Nanobody swaps against a YlxR domain-containing protein

Target, a YlxR domain-containing protein: MRTCVGCRAKAAKTELLRVVAVEGAVVPDLRGRSPGRGAHLHVDPGCLALAEKRRAFPRALRVDGPLETTAVRALLESS

Starting nanobody (numbered sequentially, not by an antibody scheme): DVQLQASGGGSVQAGGSLRLSCVASQNIEDILLMGWYRQVPGSQRERVALISEALINYAGSVEGRFTISRDNAKNSIYLQMNNLKPEDSAVYYCRALRNSVYWGQGTQVTVSS

Structure prediction before any mutation:
Amino acid sequence: MRTCVGCRAKAAKTELLRVVAVEGAVVPDLRGRSPGRGAHLHVDPGCLALAEKRRAFPRALRVDGPLETTAVRALLESS
Amino acid sequence: DVQLQASGGGSVQAGGSLRLSCVASQNIEDILLMGWYRQVPGSQRERVALISEALINYAGSVEGRFTISRDNAKNSIYLQMNNLKPEDSAVYYCRALRNSVYWGQGTQVTVSS
Repeated sequence: MRTCVGCRAKAAKTELLRVVAVEGAVVPDLRGRSPGRGAHLHVDPGCLALAEKRRAFPRALRVDGPLETTAVRALLESS
Repeated sequence: DVQLQASGGGSVQAGGSLRLSCVASQNIEDILLMGWYRQVPGSQRERVALISEALINYAGSVEGRFTISRDNAKNSIYLQMNNLKPEDSAVYYCRALRNSVYWGQGTQVTVSS
């Protein structure tokens, strides 16, 4: 089980998108093999918005300063 | 470029089952994310299910009834659709994300009351 950093609900690890910090950005880890600390997020634009509002990514990923979320947003909004 | 061929659509009565298949032209181990989307005429395509090495995701409306799976040896993903409902009727599309987004041709699913 893992906690969504947006809505804070628990879900199975495979139900949540793992993300990592890379060069000032939050990057999807679709293979699950990226090293380092990860955070987990529902595949849901609402959960992304909550995580951004709460500044959850820098805290969860233990990095200083703000992180860009454009890669995650693009994945969630691709049609 | 990734080419995708979807198959397995058809007509069934409510409560029935269908299994969709999608075969990729490339080794799916090189494809980051695959999935199924569906579209009813006059509406936008909606996500049904996604699969990667680390992620399995379902839309809430199908969770518990549909199962997405992957077979690397056959370069395929599948969607097992159980307990089908009339509202599941749609054209189903396979989608792959590699260097860009690729779509297959649709396969029609029709569920009668």

All structures and binding outcomes here came from a prediction model, not from measurement.

1. S52L replaced a CDR2 serine that lay against target Leu30 and hydrogen-bonded to its backbone. My read of the prediction was a loss in affinity relative to the starting nanobody, which remained the template. The model could not place this design reliably, perhaps because leucine needed more room than serine.

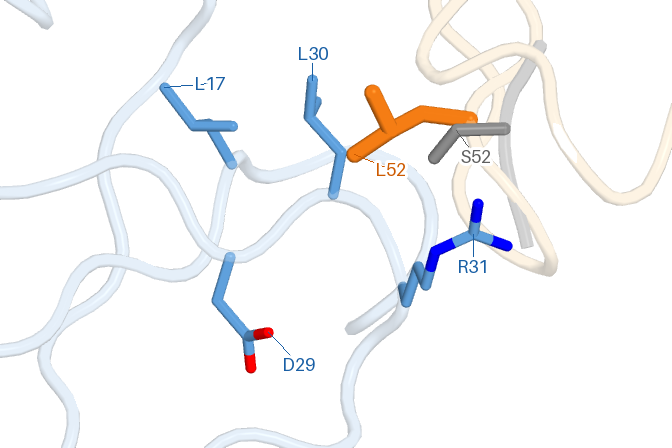
S52L laid onto the earlier design's pose, with the old side chain gray, the new one orange, and target Leu17, Asp29, Leu30 and Arg31 blue. In every panel, a dashed line is a polar contact in that particular model; the description keeps to bonds found in a majority of the models.

2. L32E changed a CDR1 leucine that only grazed target Leu30 and Arg31. Predicted affinity was higher than the template's, and this design became the new template. Glu32 settled against target Leu30. A negative charge near target Arg31 may also have helped, although no salt bridge appeared.

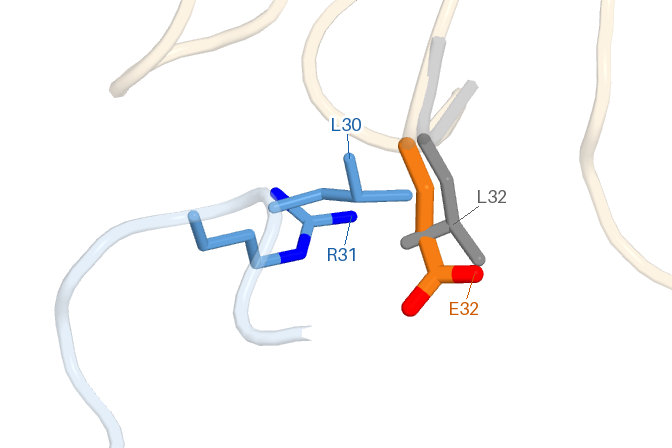
L32E with target Leu30 and Arg31.

3. E53V swapped out a CDR2 glutamate that rested on target Arg31 and formed salt bridges with it and Arg33. The prediction marked the swap as strongly affinity-reducing. No dependable binding mode emerged, probably because valine could not pair with those arginines.

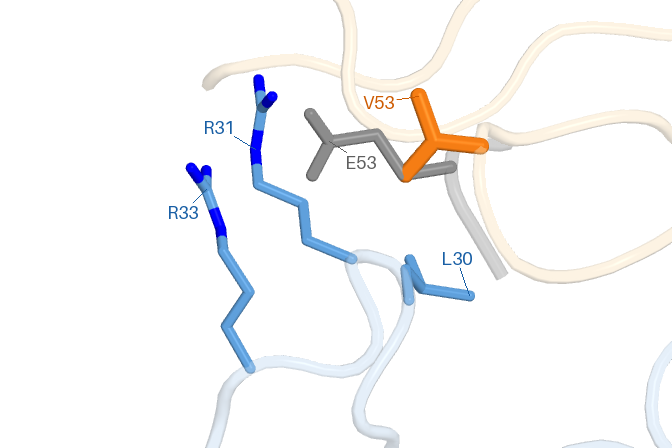
E53V with target Leu30, Arg31 and Arg33.

4. L50K put a lysine in CDR2 where leucine had made marginal contact with target Val43. When binding was modelled, the result was a large loss relative to the template. Lys50 leaned on target Ser79 and hydrogen-bonded to it, but binder Arg47 lost its hydrogen bond to the backbone of target Val43. A charge beside that nonpolar valine may have cost more than the new contacts returned.

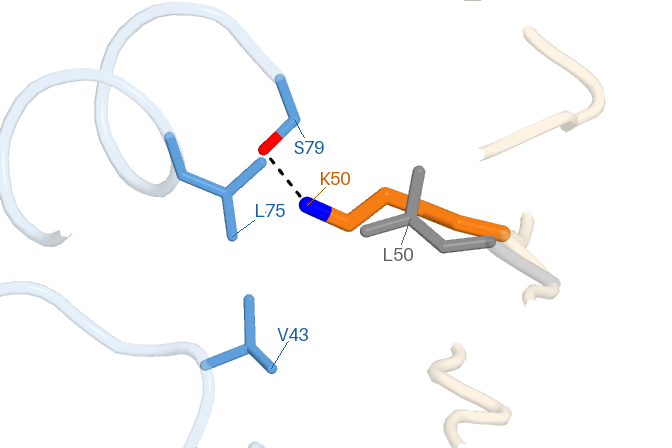
L50K with target Val43, Leu75 and Ser79.

5. E53T exchanged the glutamate bridging target Arg31 and Arg33 for a small polar residue. Per the model, binding moved sharply downward, and the nanobody's placement became uncertain. Threonine, like valine, is short and uncharged, which suggested that polarity could not substitute for glutamate's reach and charge.

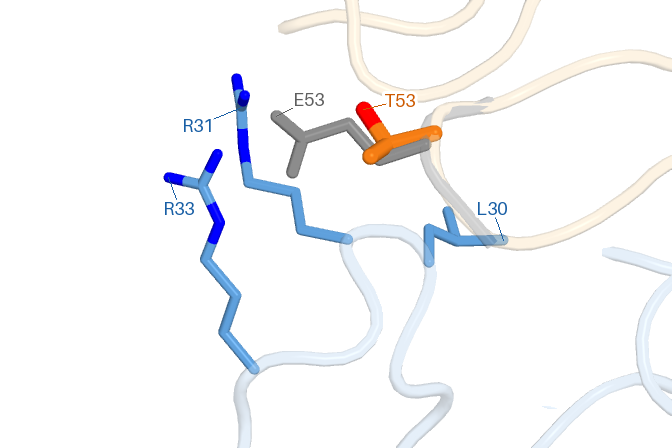
E53T with target Leu30, Arg31 and Arg33.

6. S52Y put an aromatic ring in place of the serine bonded to the backbone of target Leu30. Predicted affinity afterward was greatly reduced, and the model found no convincing complex. Tyrosine still offered a hydroxyl, so its bulk seemed the likelier problem.

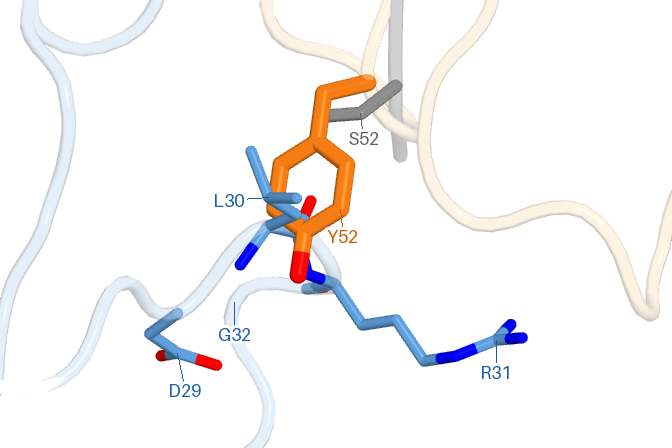
S52Y laid onto the earlier design's pose, with target Asp29, Leu30, Arg31 and Gly32.

7. L33P replaced a CDR1 leucine nestled against target Leu30 and Leu75. I read the prediction as a large loss in affinity. The binding geometry was left unresolved. Proline probably gave up hydrophobic contact, and its rigid ring and missing backbone NH may also have distorted the loop.

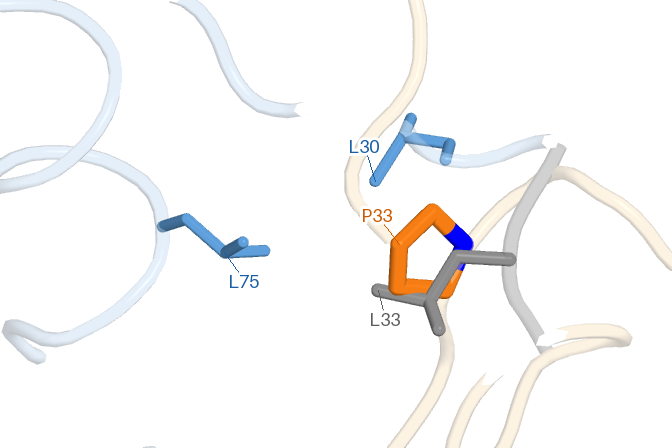
L33P with target Leu30 and Leu75.

8. L55F enlarged a CDR2 leucine that sat against target Glu15, Leu16 and Val43. Computed affinity was lower than the template's. Phe55 kept target Leu16 and Val43 and traded Glu15 for Leu17, while binder Asn57 lost contact with target Val43. The ring may have fitted only at its neighbour's expense.

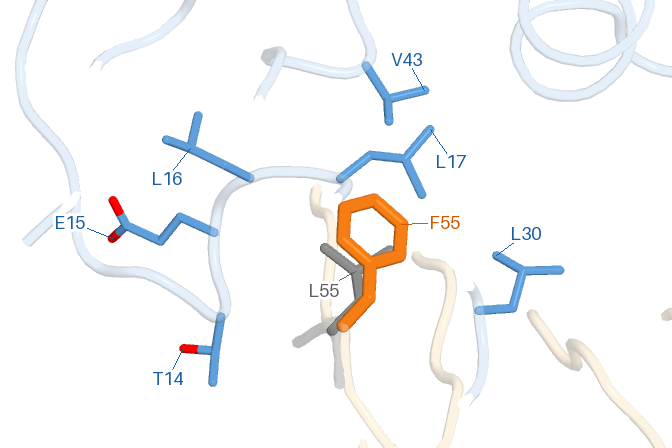
L55F with target Glu15, Leu16, Leu17 and Val43 among the residues drawn.

9. N57I changed the CDR2 asparagine that lay against target Val43. The model classed the swap as affinity-enhancing, so it joined L32E in the template. Ile57 contacted both target Val43 and Glu15, and binder Arg95 gained a hydrogen bond to the backbone of target Ser78. A branched hydrocarbon probably suited the valine better than a polar amide had.

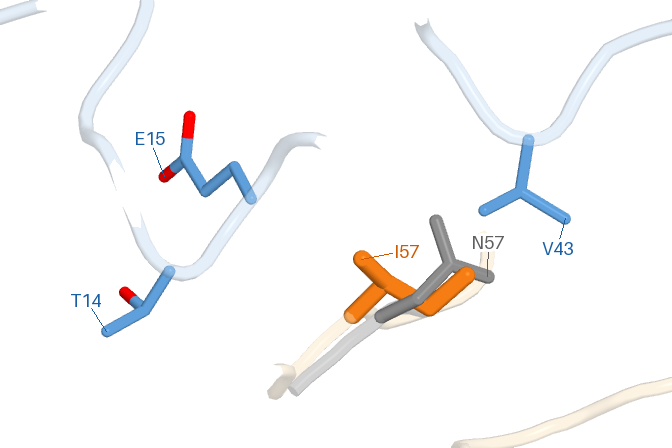
N57I with target Thr14, Glu15 and Val43.

10. S52M substituted a long, flexible side chain for the serine tucked against target Leu30. Modelled binding showed a large loss relative to the template, with no trustworthy placement. Leucine, tyrosine and methionine are all bigger than serine, so limited space was the simplest shared explanation.

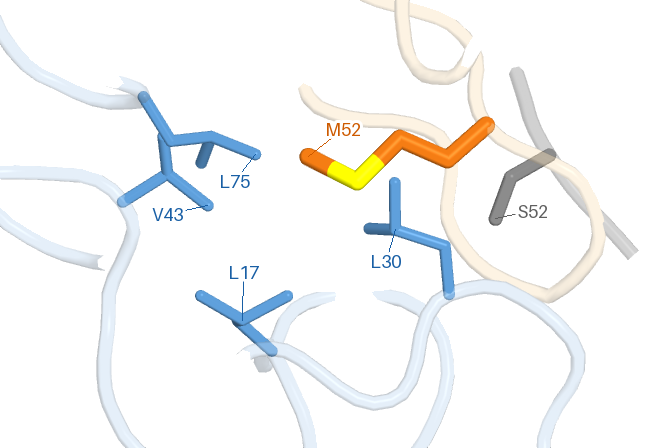
S52M with target Leu17, Leu30, Val43 and Leu75.

11. L55E+R95L altered the leucine touching target Leu16 and Val43 and the CDR3 arginine bonded to the backbone of target Ser78. According to the model, binding moved far downward, and no clear arrangement of the two proteins emerged. Either a charge on a hydrophobic patch or the removal of a hydrogen-bond donor could have been responsible, and this design did not separate them.

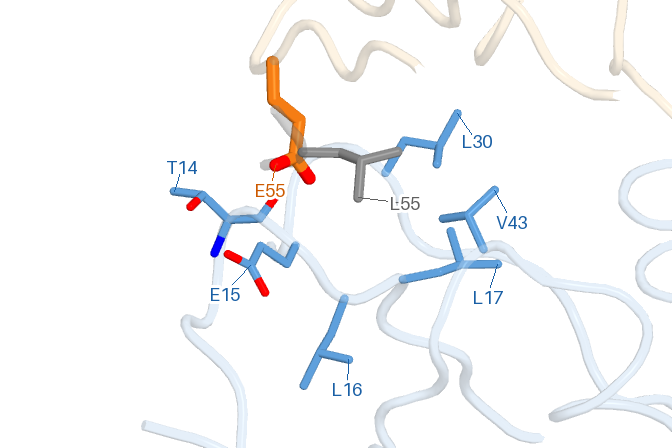
L55E with target residues including Glu15, Leu16, Leu17 and Val43.

12. D30S removed the charge from a CDR1 aspartate that only brushed target Arg31. Predicted affinity was essentially unchanged, and the template kept Asp30. Serine made similarly faint contact with that arginine, suggesting that this peripheral position contributed little either way.

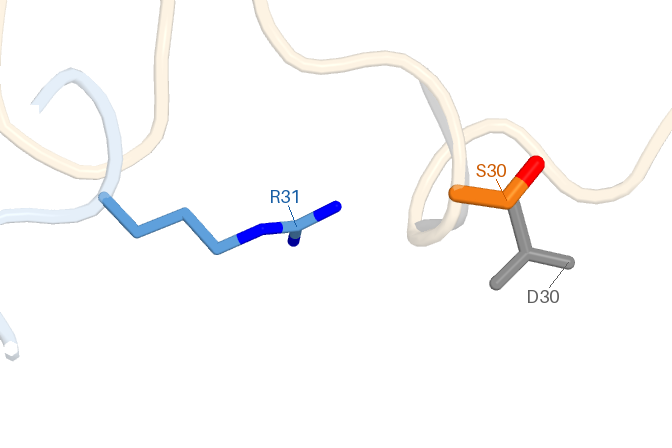
D30S with target Arg31.

13. L33H+E53W replaced the leucine resting on target Leu30 and the glutamate paired with target Arg31 and Arg33. My read of the model's result was a large loss in affinity. The design could not be positioned with any certainty. Given the earlier swaps, losing Glu53 might have been enough, so the histidine's own effect stayed unknown.

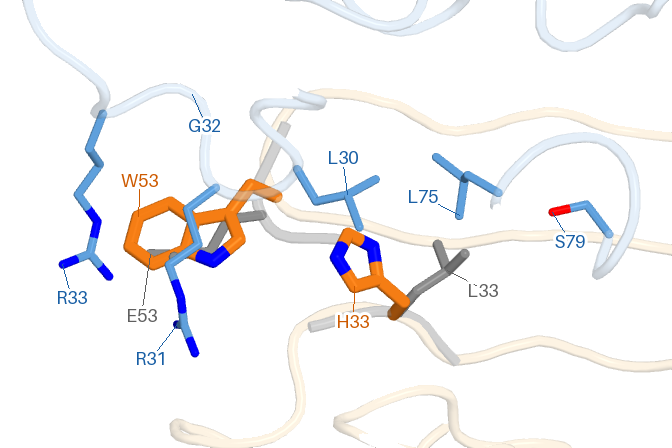
L33H+E53W laid onto the earlier design's pose, with target residues including Leu30, Arg31, Arg33 and Leu75.

14. R95Y changed only the arginine that hydrogen-bonded to the backbone of target Ser78. Predicted affinity was far lower than the template's. Tyr95 hardly reached that serine, and the bond was gone. A stiff ring presumably could not place a donor where the long, flexible arginine had.

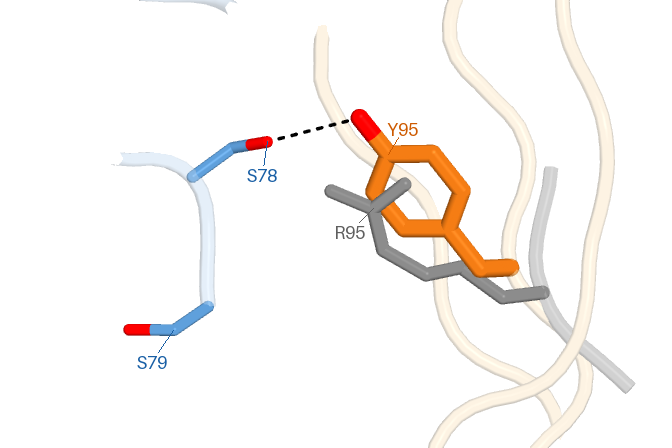
R95Y with target Ser78 and Ser79.

15. A54T+I56L changed two CDR2 residues that made backbone-to-backbone hydrogen bonds, Ala54 with target Leu30 and Ile56 with target Thr14. The prediction marked the pair as strongly affinity-enhancing, and both entered the template. Thr54 hydrogen-bonded to the backbone of target Leu30 and pressed against Arg31, while Leu56 kept the bond to target Thr14. Binder Arg47 gained a hydrogen bond to the backbone of target Ser79, and binder Leu55 reached target Leu17. Meanwhile, binder Leu33 and Ser52 lost their contacts with target Leu30. The interface seemed to have resettled, and neither swap could be credited alone.

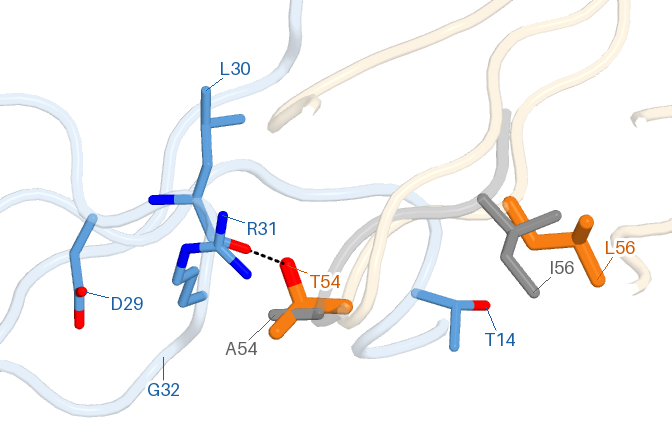
A54T+I56L with target Thr14, Asp29, Leu30, Arg31 and Gly32.

16. I57L+V101S swapped the isoleucine lying on target Glu15 and Val43 and a CDR3 valine that skimmed target Ser78. Computed binding showed a large loss against the template. Leu57 kept only target Val43, and Ser101 had no persistent contact. Binder Glu32 gained a salt bridge to target Arg31, and binder Leu33 regained target Leu30 and Leu75. However, binder Tyr37 and Arg47 let go of target Ser79, and binder Arg95 lost its bond to the backbone of target Ser78. The nanobody may have tilted away from the target's C-terminus, through either swap or both.

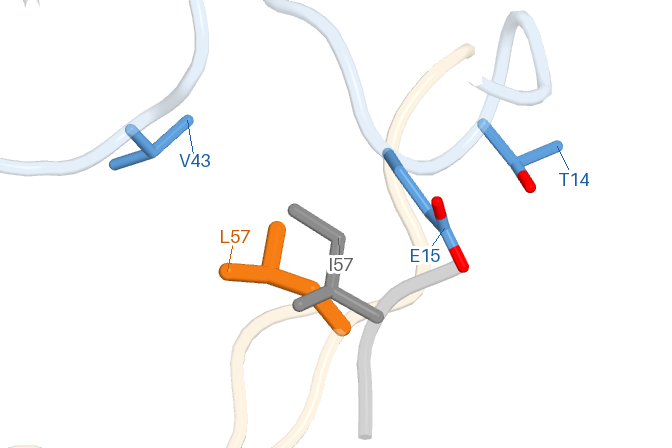
I57L with target Thr14, Glu15 and Val43.

17. L56T put a smaller, polar residue at the position whose backbone bonded to target Thr14. Per the model, binding moved downward, so Leu56 stayed. Thr56 made the same backbone bond, and the contacts did not explain the drop.

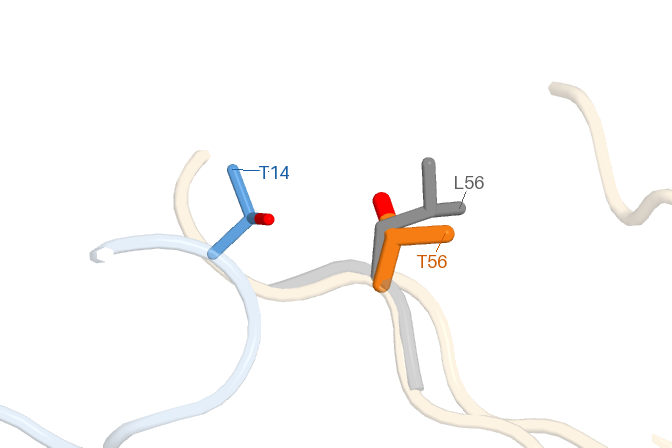
L56T with target Thr14.

The best design was L32E+A54T+I56L+N57I, with a confidently modelled interface and far better predicted binding than the start: DVQLQASGGGSVQAGGSLRLSCVASQNIEDIELMGWYRQVPGSQRERVALISETLLIYAGSVEGRFTISRDNAKNSIYLQMNNLKPEDSAVYYCRALRNSVYWGQGTQVTVSS

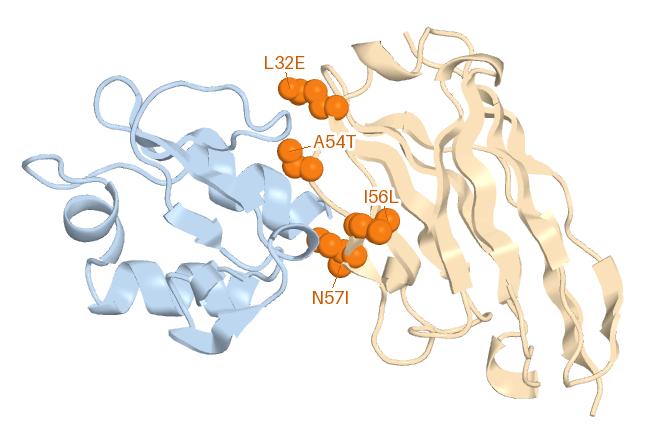
The whole final complex, with the target pale blue, the binder pale orange and the side chains that differ from the start as orange spheres.

Overall, the predictions favored an interface centred on CDR2. Binder position 53 called for glutamate to pair with target Arg31 and Arg33, supported by binder Glu32 against target Leu30. The target patch spanning Glu15, Leu16, Leu17 and Val43 suited medium-sized aliphatic side chains, with leucine at binder position 55 and isoleucine at 57. Binder Thr54 and Leu56 were favored as a pair, bonding to the target backbone at Leu30 and Thr14. At the target's C-terminus, the preferred arrangement kept binder Arg95 on Ser78 and the framework residues Tyr37 and Arg47 on Ser79.

The predictions disfavored several changes to the binder: bulk at 52, uncharged residues at 53, lysine at 50, proline at 33, threonine at 56, and aromatic rings at 55 or 95.